Redesigning a Minibinder Against a Vibrio GGDEF Domain Protein

The target was a GGDEF domain-containing protein from Vibrio.

Target sequence: MEVGAKRDVSSVVQSICKIVDEYKAYNDFHGHLEGDEALRIISRLLKQTFTTKNDYLFRYGGDEFMAICFGQSSGDIENKVVTLRKMLNEVKLANPKALYAEQLTLSIGGVNVDLASDNVDRNFKMICDIADKQLYQIKENGRNNYNLVDCRLLKVELV

Starting binder sequence: MSRRPGETEEEVFANAQFLMTVIAAEVQLRRSRGHPRRRRKARRYIRSLLREAEERGYTEEAARLRRALAQ

Modelled complex:
């Protein structure tokens, strides 16, 4: 049997949270005008990688971004995340005061949810909290990474 | 990136939450095919979301909901 990215994803949504690693250090070295420009560059890269009609981008807080994606496989989303990280690395936004990297990087946490499931489509805040939990773990383990989890396998409980 | 200039973090979160609600409602409408009572309930809910989207100026969500009702 062939297994691939052709599984029906018509009810699948992803919530993806992204934070700019060590943005304060960037501002401390370059100043706030350069920091603002870096966020505009990152916003442009997001728009260049999350391009479909069912990709929705939000800026949440000064250095946080969120995407909601619909009707796409986890593999498709992972490819977008990998591409985004590669594009940012190629811009080479120097971060000399940072502790974890020589350039600005992103930490990315995400969750894949099948909205047809009885247990997972009821609470957007809980879905976002799961994505934030992945993001937090990445930051505790050195930043500049991503983790995308399947909420169905995690068995979200609302009791 | 922000869906509206000058939005607060709370407003951005509320918009994202509404979008998720819209997507979930569309999924339930699609799954109601062949179930007339479920379909009527799902369509009634989508009409209520459309009114809210129009009141709040969520034009992309409103367009999405109108397309869902047109089928």
């Amino acid at each position: 049997m062939e297994v691939g990215a052709k599984r029906d994803v018509s009810s699948v949504v992803q919530s993806i949270c992204k934070i700019v690693d060590e943005y304060k250090a960037y501002n401390d070295f370059h100043g706030h005008l350069e920091g603002d420009e870096a966020l505009r560059i990152i916003s442009r890269l997001l728009k260049q990688t999350f391009t479909t009609k069912n990709d929705y981008l939000f800026r949440y807080g000064g250095d946080e971004f969120m995407a909601i994606c619909f009707g796409q496989s986890s593999g498709d989303i992972e490819n977008k995340v990998v591409t985004l990280r590669k594009m940012l690395n190629e811009v080479k936004l120097a971060n000399p005061k940072a502790l974890y990297a020589e350039q600005l990087t992103l930490s990315i946490g995400g969750v894949n949810v099948d909205l047809a499931s009885d247990n997972v489509d009821r609470n957007f805040k809980m879905i976002c909290d799961i994505a934030d939990k992945q993001l937090y773990q990445i930051k505790e383990n050195g930043r500049n990474n991503y983790n995308l989890v399947d909420c169905r396998l995690l068995k979200v409980e609302l009791v | 990136m922000s869906r509206r200039p000058g939005e607060t973090e709370e407003e951005v979160f509320a918009n994202a939450q509404f979008l998720m609600t819209v997507i979930a409602a569309e999924v339930q409408l699609r799954r109601s095919r062949g179930h007339p009572r479920r379909r009527r309930k799902a369509r009634r809910y989508i009409r209520s979301l459309l009114r809210e989207a129009e009141e709040r100026g969520y034009t992309e969500e409103a367009a999405r909901l109108r397309r869902a009702l047109a089928q």

All structures and changes in binding described here came from a computer model that judged predicted interfaces, and none was measured.

The first trial made the edit Leu19Val in the binder's first helix, and computed binding went up. Leu19 had rested against Tyr56, Phe58 and Ile68 on the target's strands, and valine kept the same partners. The contacts therefore did not explain the gain, although a shorter hydrophobic side chain may have fitted this surface more easily. The Val19 design became the current lead.

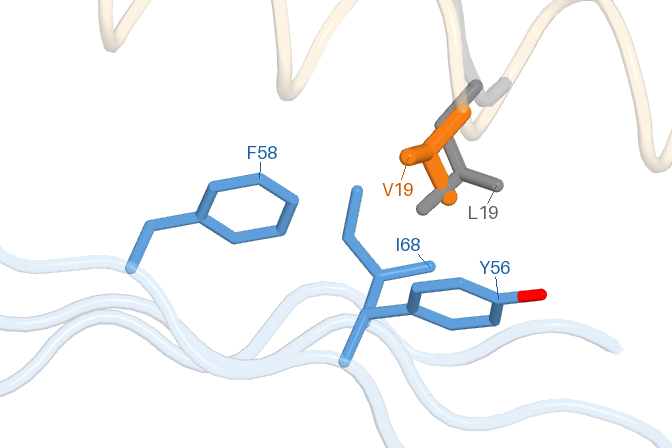
Leu19Val beside target Tyr56, Phe58 and Ile68, with the old side chain in gray, the new one in orange and target residues in blue. In every panel, a dashed line is a polar contact in that particular model; the text counts only contacts that most of the models share.

Ser2Trp, in the binder's opening loop, left predicted binding about the same. Ser2 had touched target Phe58 and formed a backbone hydrogen bond with target Leu57. Tryptophan spread across target Ser43, Leu46, Leu57, Phe58, Arg59 and Phe65, but binder Met1 stopped packing against Ser43 and Leu57 and took over the hydrogen bond. The two binder residues seem mostly to have traded roles, and Ser2 was retained.

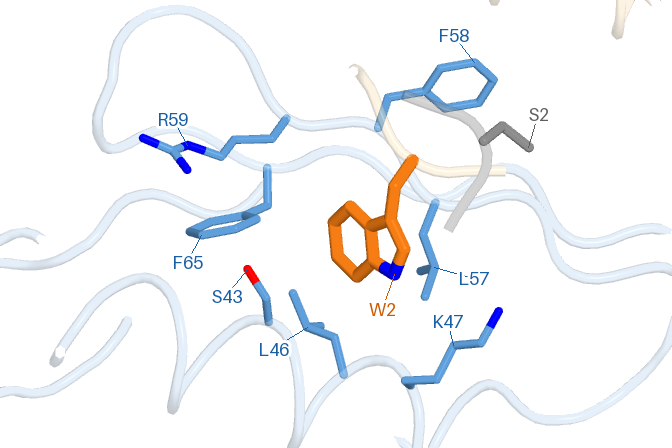
Ser2Trp with target Ser43, Leu46, Leu57, Phe58, Arg59 and Phe65.

The third trial combined Glu9Ile, Ala16Ser and Glu61Gln, and the calculation strongly disfavored it. The model could no longer place the binder with confidence. In the current lead, Glu9 lay against target Tyr60 and Gly61, Ala16 sat against target Phe58 and Phe124, and Glu61 only grazed target Tyr56. A polar hydroxyl between aromatic rings could have been costly, but the loss could not be assigned to any one edit. All three were discarded.

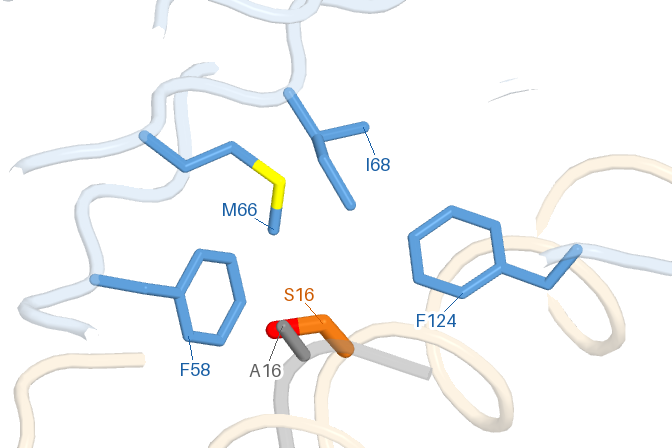
Ala16Ser with target Phe58, Met66, Ile68 and Phe124.

With Ala16Lys alone, the binder was far less likely to bind, by the model. Again no reliable pose emerged. Alanine had offered just a methyl group to target Phe58 and Phe124, whereas lysine is long and carries a charge that is expensive to bury. The site probably had little tolerance for bulk or polarity, and Ala16 stayed.

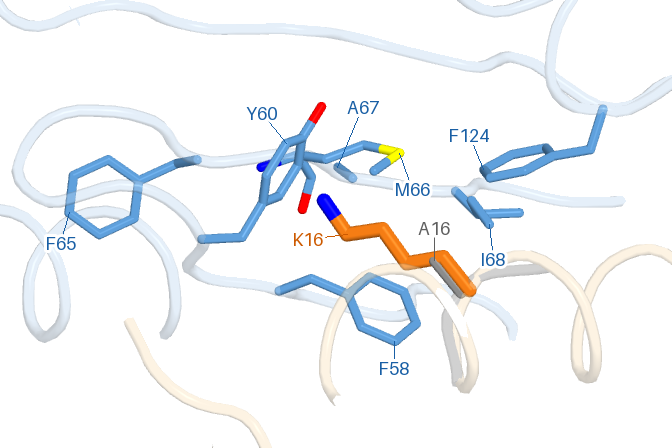
Ala16Lys laid onto the earlier design's pose, with target Phe58, Tyr60, Met66, Ile68 and Phe124.

Predicted binding was weaker with Arg31Trp, farther along the first helix. Arg31 had both leaned on target Ala116 and donated a hydrogen bond to its backbone. Tryptophan preserved the packing but not the bond, suggesting that this target loop was better served by a flexible polar donor than by a broad ring. The edit was dropped.

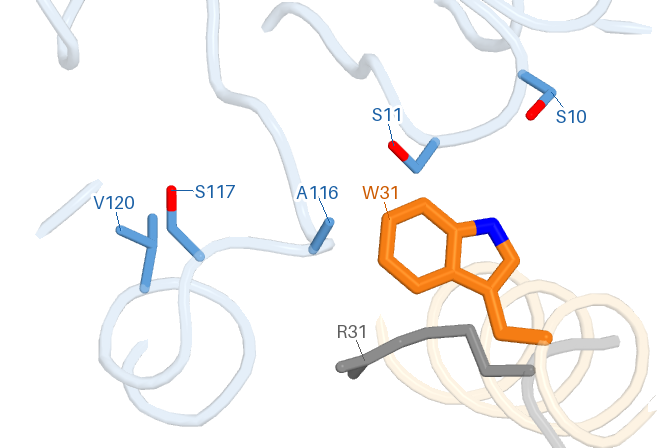
Arg31Trp with target Ser10, Ser11, Ala116, Ser117 and Val120.

The neighboring edit Arg30Ser made little difference to computed binding. Arg30 had touched target Ser10 and hydrogen bonded to its backbone, while serine made no lasting contact with the target. Elsewhere, binder Arg3 gained contact with target Phe58, and binder Val19 lost contact with target Ile68. The bond to Ser10 appeared dispensable, a reminder that similar hydrogen bonds can differ in value. The current lead was unchanged.

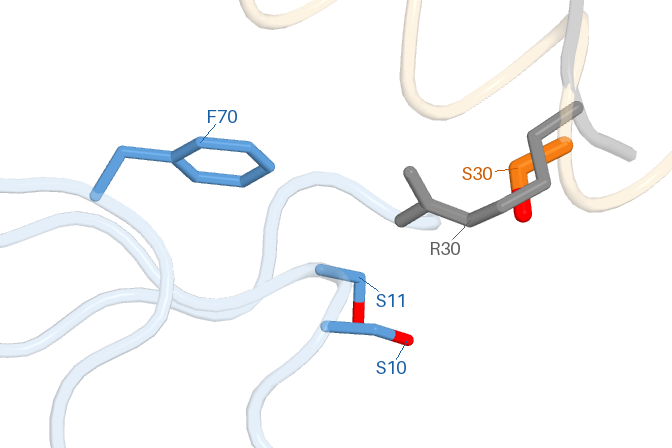
Arg30Ser with target Ser10, Ser11 and Phe70.

The seventh trial, Met20Phe, was favored by the calculation. In the middle of the first helix, Met20 had contacted target Val13, Ile68 and Phe124. Phenylalanine gave up Ile68, kept the other partners and reached target Leu115, Arg122 and Ile127. Its rigid ring plausibly filled this largely hydrophobic site better than the flexible methionine, despite some lost packing at binder Met1, Asn15 and Ile23. Phe20 joined Val19 in the current lead.

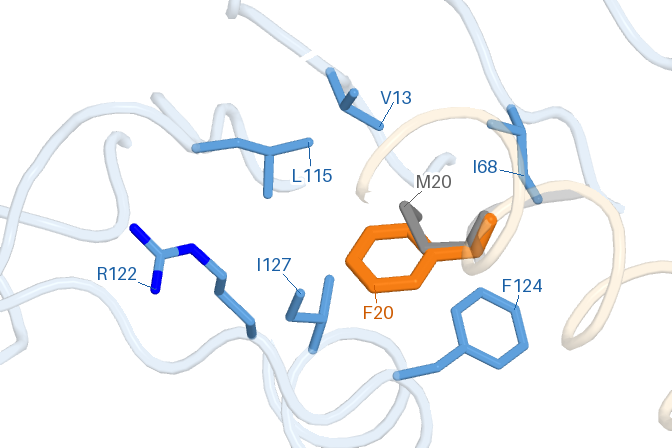
Met20Phe with target Val13, Ile68, Leu115, Arg122, Phe124 and Ile127.

When Val12Ala, Ala16Ile and Val27Thr were made together, computed binding went down sharply. Ala12 kept target Tyr60 but lost Phe58, and the more polar Thr27 kept target Ser11 and Leu115 but lost Phe70. Ile16 added target Tyr60, Met66 and Ile68 to the partners alanine had had. Those extra contacts may have reflected crowding, which would agree with the lysine result, but the lost aromatic packing could also have been responsible. None of the edits was kept.

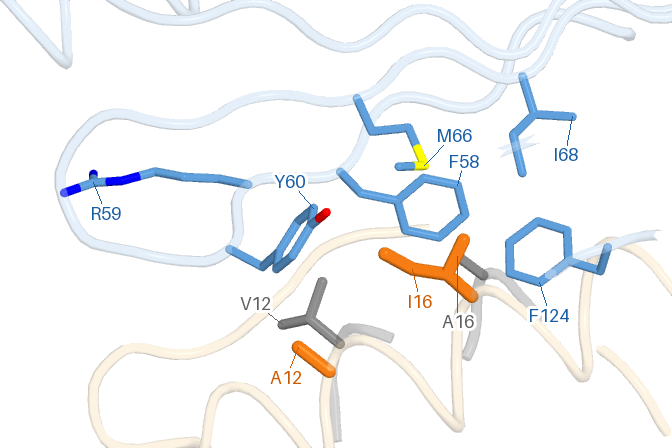
Ala16Ile and Val12Ala with target Phe58, Tyr60, Met66, Ile68 and Phe124.

The ninth trial introduced Gln17Asp, Ile23Leu and Glu52Lys, and predicted binding was stronger. Asp17 touched target Phe124 as glutamine had, and position 52, in the binder's second helix, made no stable target contact with either charge. Leu23 stayed against target Phe70 while exchanging Tyr56 for target Val13. Binder Met1 and Asn15 also picked up target Phe58, and binder Val27 reached target Ala116. A better seated helix was a possible explanation, though this trial could not separate the edits. All three were carried forward.

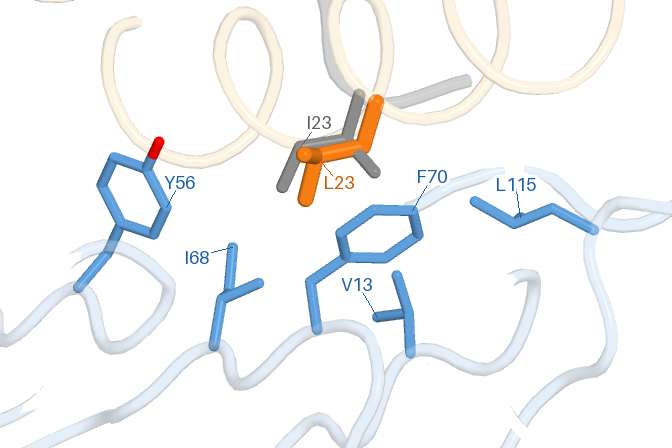
Ile23Leu with target Val13, Tyr56, Ile68, Phe70 and Leu115.

The combination of Phe13Val, Leu23Phe and Val27Ala was computed to be very unfavorable. Binder Phe13 had covered Phe124, Lys125 and Cys128 on a target helix, whereas its replacement touched only target Tyr60. Phe23 kept target Phe70 but traded target Val13 for Tyr56. Ala27 held on to target Leu115 while losing Ser11, Phe70 and Ala116. Shrinking hydrophobic side chains toward both ends of the helix probably weakened the packing, although the individual costs were unknown. The set was rejected.

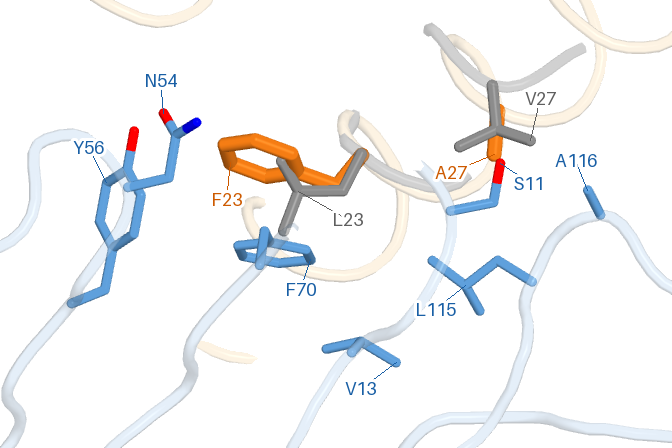
Leu23Phe and Val27Ala with target Ser11, Val13, Tyr56, Phe70, Leu115 and Ala116.

Next came Val12Glu with the reversions Val19Leu and Phe20Met, which the calculation disfavored. Glu12 kept target Phe58 and Tyr60 and gained a hydrogen bond to the backbone of target Arg59, but binder Glu9 now lay near the like charge of target Glu64. Leu19 had the same partners as valine, while Met20 regained target Ile68 and lost Leu115 and Ile127. Undoing two earlier gains may have been enough to explain the result, so the effect of Glu12 remained uncertain. The current lead stood.

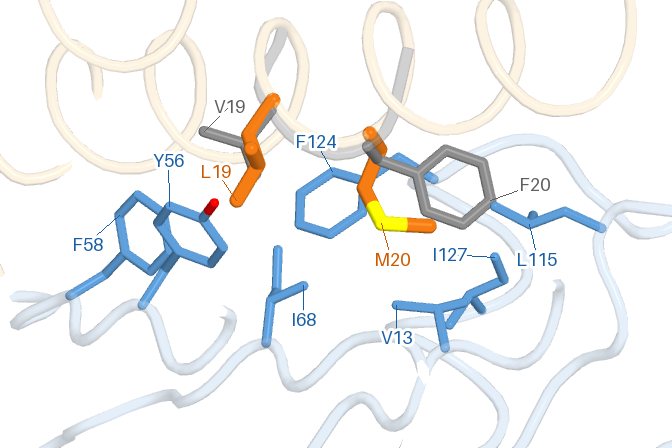
Phe20Met and Val19Leu with target Val13, Tyr56, Phe58, Ile68, Leu115, Phe124 and Ile127.

The twelfth trial reversed a single earlier edit with Leu23Ile, and computed binding went down. Isoleucine still met target Phe70 but no longer reached target Val13, and binder Val27 lost target Ala116. Leucine and isoleucine are the same size but branch at different carbons, so shape was the likely cause. This comparison showed that Leu23 itself contributed to the predicted binding of the current lead, and it was kept.

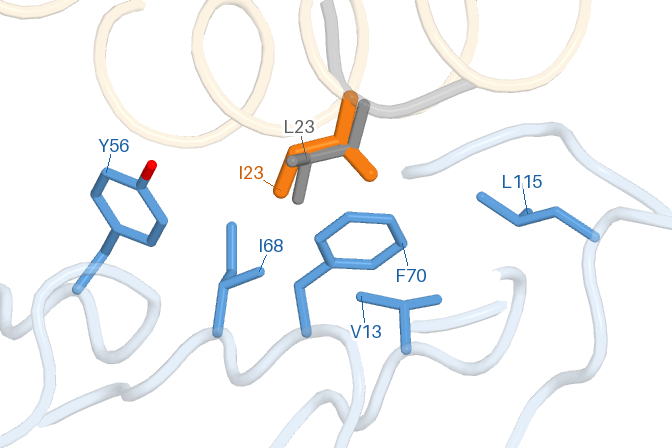
Leu23Ile with target Val13, Tyr56, Ile68, Phe70 and Leu115.

Glu7Met, in the loop before the first helix, was neither favored nor disfavored to any clear degree. Neither side chain made a persistent contact with the target, so the added hydrophobic surface apparently had nothing to pack against. Glu7 remained.

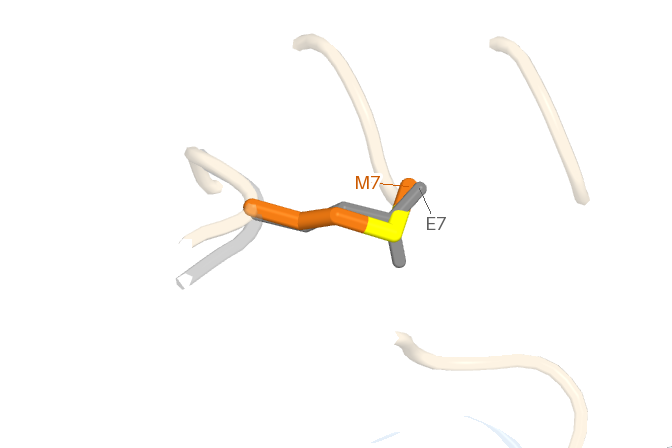
Glu7Met, with no target residue close enough to be drawn.

A variant carrying Val12Thr, Asn15His and Asp17Gln was less likely to bind, by the model. The binder shifted on the target. Thr12 kept target Phe58 but exchanged Tyr60 for Tyr56, His15 moved from Phe58 to Tyr56, and Gln17 still touched target Phe124. Binder Glu9 left target Tyr60 and Gly61 for Phe58 and Arg59, and binder Phe13 lost target Lys125. The new placement presumably fitted less well, but no single edit could be blamed, and all were set aside.

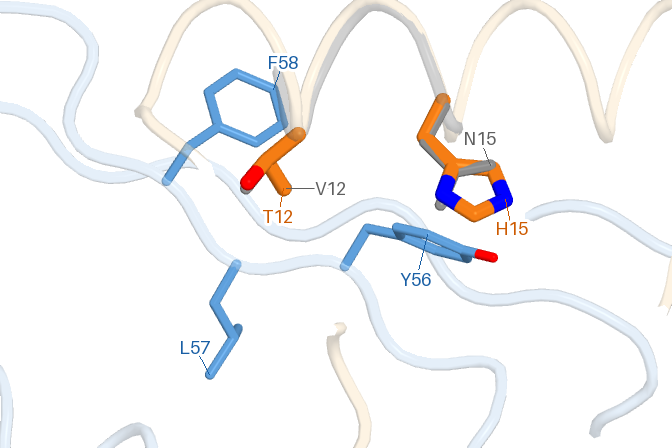
Val12Thr and Asn15His with target Tyr56, Leu57 and Phe58, the old binder laid onto the new pose.

Predicted binding held roughly steady with Ala24Ile. Alanine had touched target Leu115, and isoleucine kept that contact while extending to target Arg122. Position 24 seemed to have room for a larger side chain, but brushing a flexible, charged loop residue may have added little useful burial. The edit was not adopted.

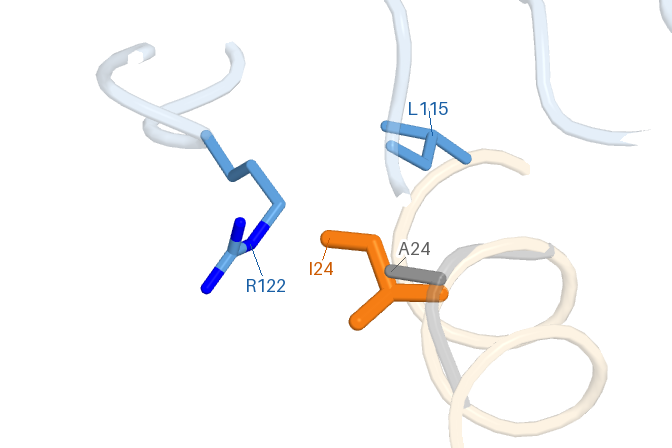
Ala24Ile with target Leu115 and Arg122.

Arg3Ala also left computed binding essentially unchanged. The arginine, in the opening loop, had only skimmed target Leu57, and alanine lay against target Arg59 instead. Neither the length nor the charge of this side chain appeared important, and the current lead kept Arg3.

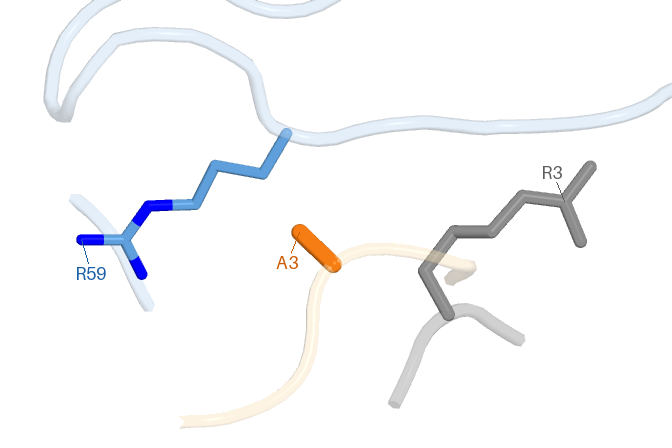
Arg3Ala with target Arg59, the old binder laid onto the new pose.

The seventeenth trial joined Val12Trp, Phe13Ile and Ala24Met, and predicted binding was much weaker. Trp12 kept target Phe58 but exchanged Tyr60 for Arg59, while Met24 simply retained target Leu115. Ile13 lost target Phe124, Lys125 and Cys128 and touched Tyr60 instead, just as valine had at this position. Farther along the helix, binder Leu23 lost target Val13, and binder Arg31 lost its hydrogen bond to target Ala116. Removal of the Phe13 ring was a plausible cause, though it was never tested alone. These edits were discarded.

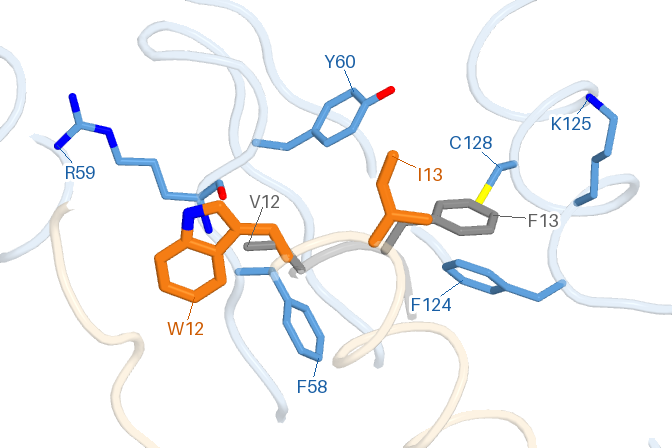
Phe13Ile and Val12Trp with target Phe58, Arg59, Tyr60, Phe124, Lys125 and Cys128.

The best design overall was the one from the ninth trial, carrying Gln17Asp, Leu19Val, Met20Phe, Ile23Leu and Glu52Lys. Its predicted binding was far stronger than that of the starting binder, and its interface was modelled with confidence.

Final binder sequence: MSRRPGETEEEVFANADFVFTVLAAEVQLRRSRGHPRRRRKARRYIRSLLRKAEERGYTEEAARLRRALAQ

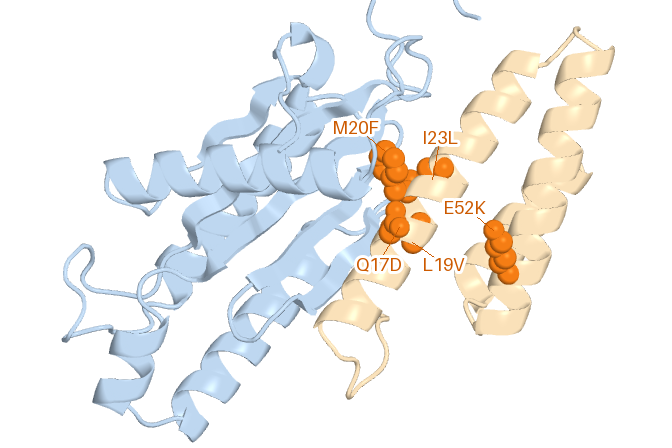
The whole final complex, with the target in pale blue, the binder in pale orange and the side chains that differ from the start as orange spheres.

For this target, the predictions favored a helix with a closely fitted hydrophobic face. The best supported choices were small Ala16 against target Phe58 and Phe124, compact Val19 against target Tyr56, Phe58 and Ile68, aromatic Phe20 among target Val13, Leu115, Phe124 and Ile127, and Leu23 against target Val13 and Phe70. At the edge, they favored the hydrogen bond donor Arg31, which met the backbone of target Ala116 and, in the final design, formed a salt bridge with target Asp118. Binder Val12, Phe13 and Val27 also appeared worth preserving, although they were changed only alongside other edits.

The predictions argued against bulk or charge at binder position 16, isoleucine at 23 and tryptophan at 31, and more tentatively against smaller side chains at 13 and 27. The edits tried singly at positions 2, 3, 7, 24 and 30 made little computed difference. What the model favored was side chains shaped to their sites along the central helix, and added contacts alone were no guarantee of a gain.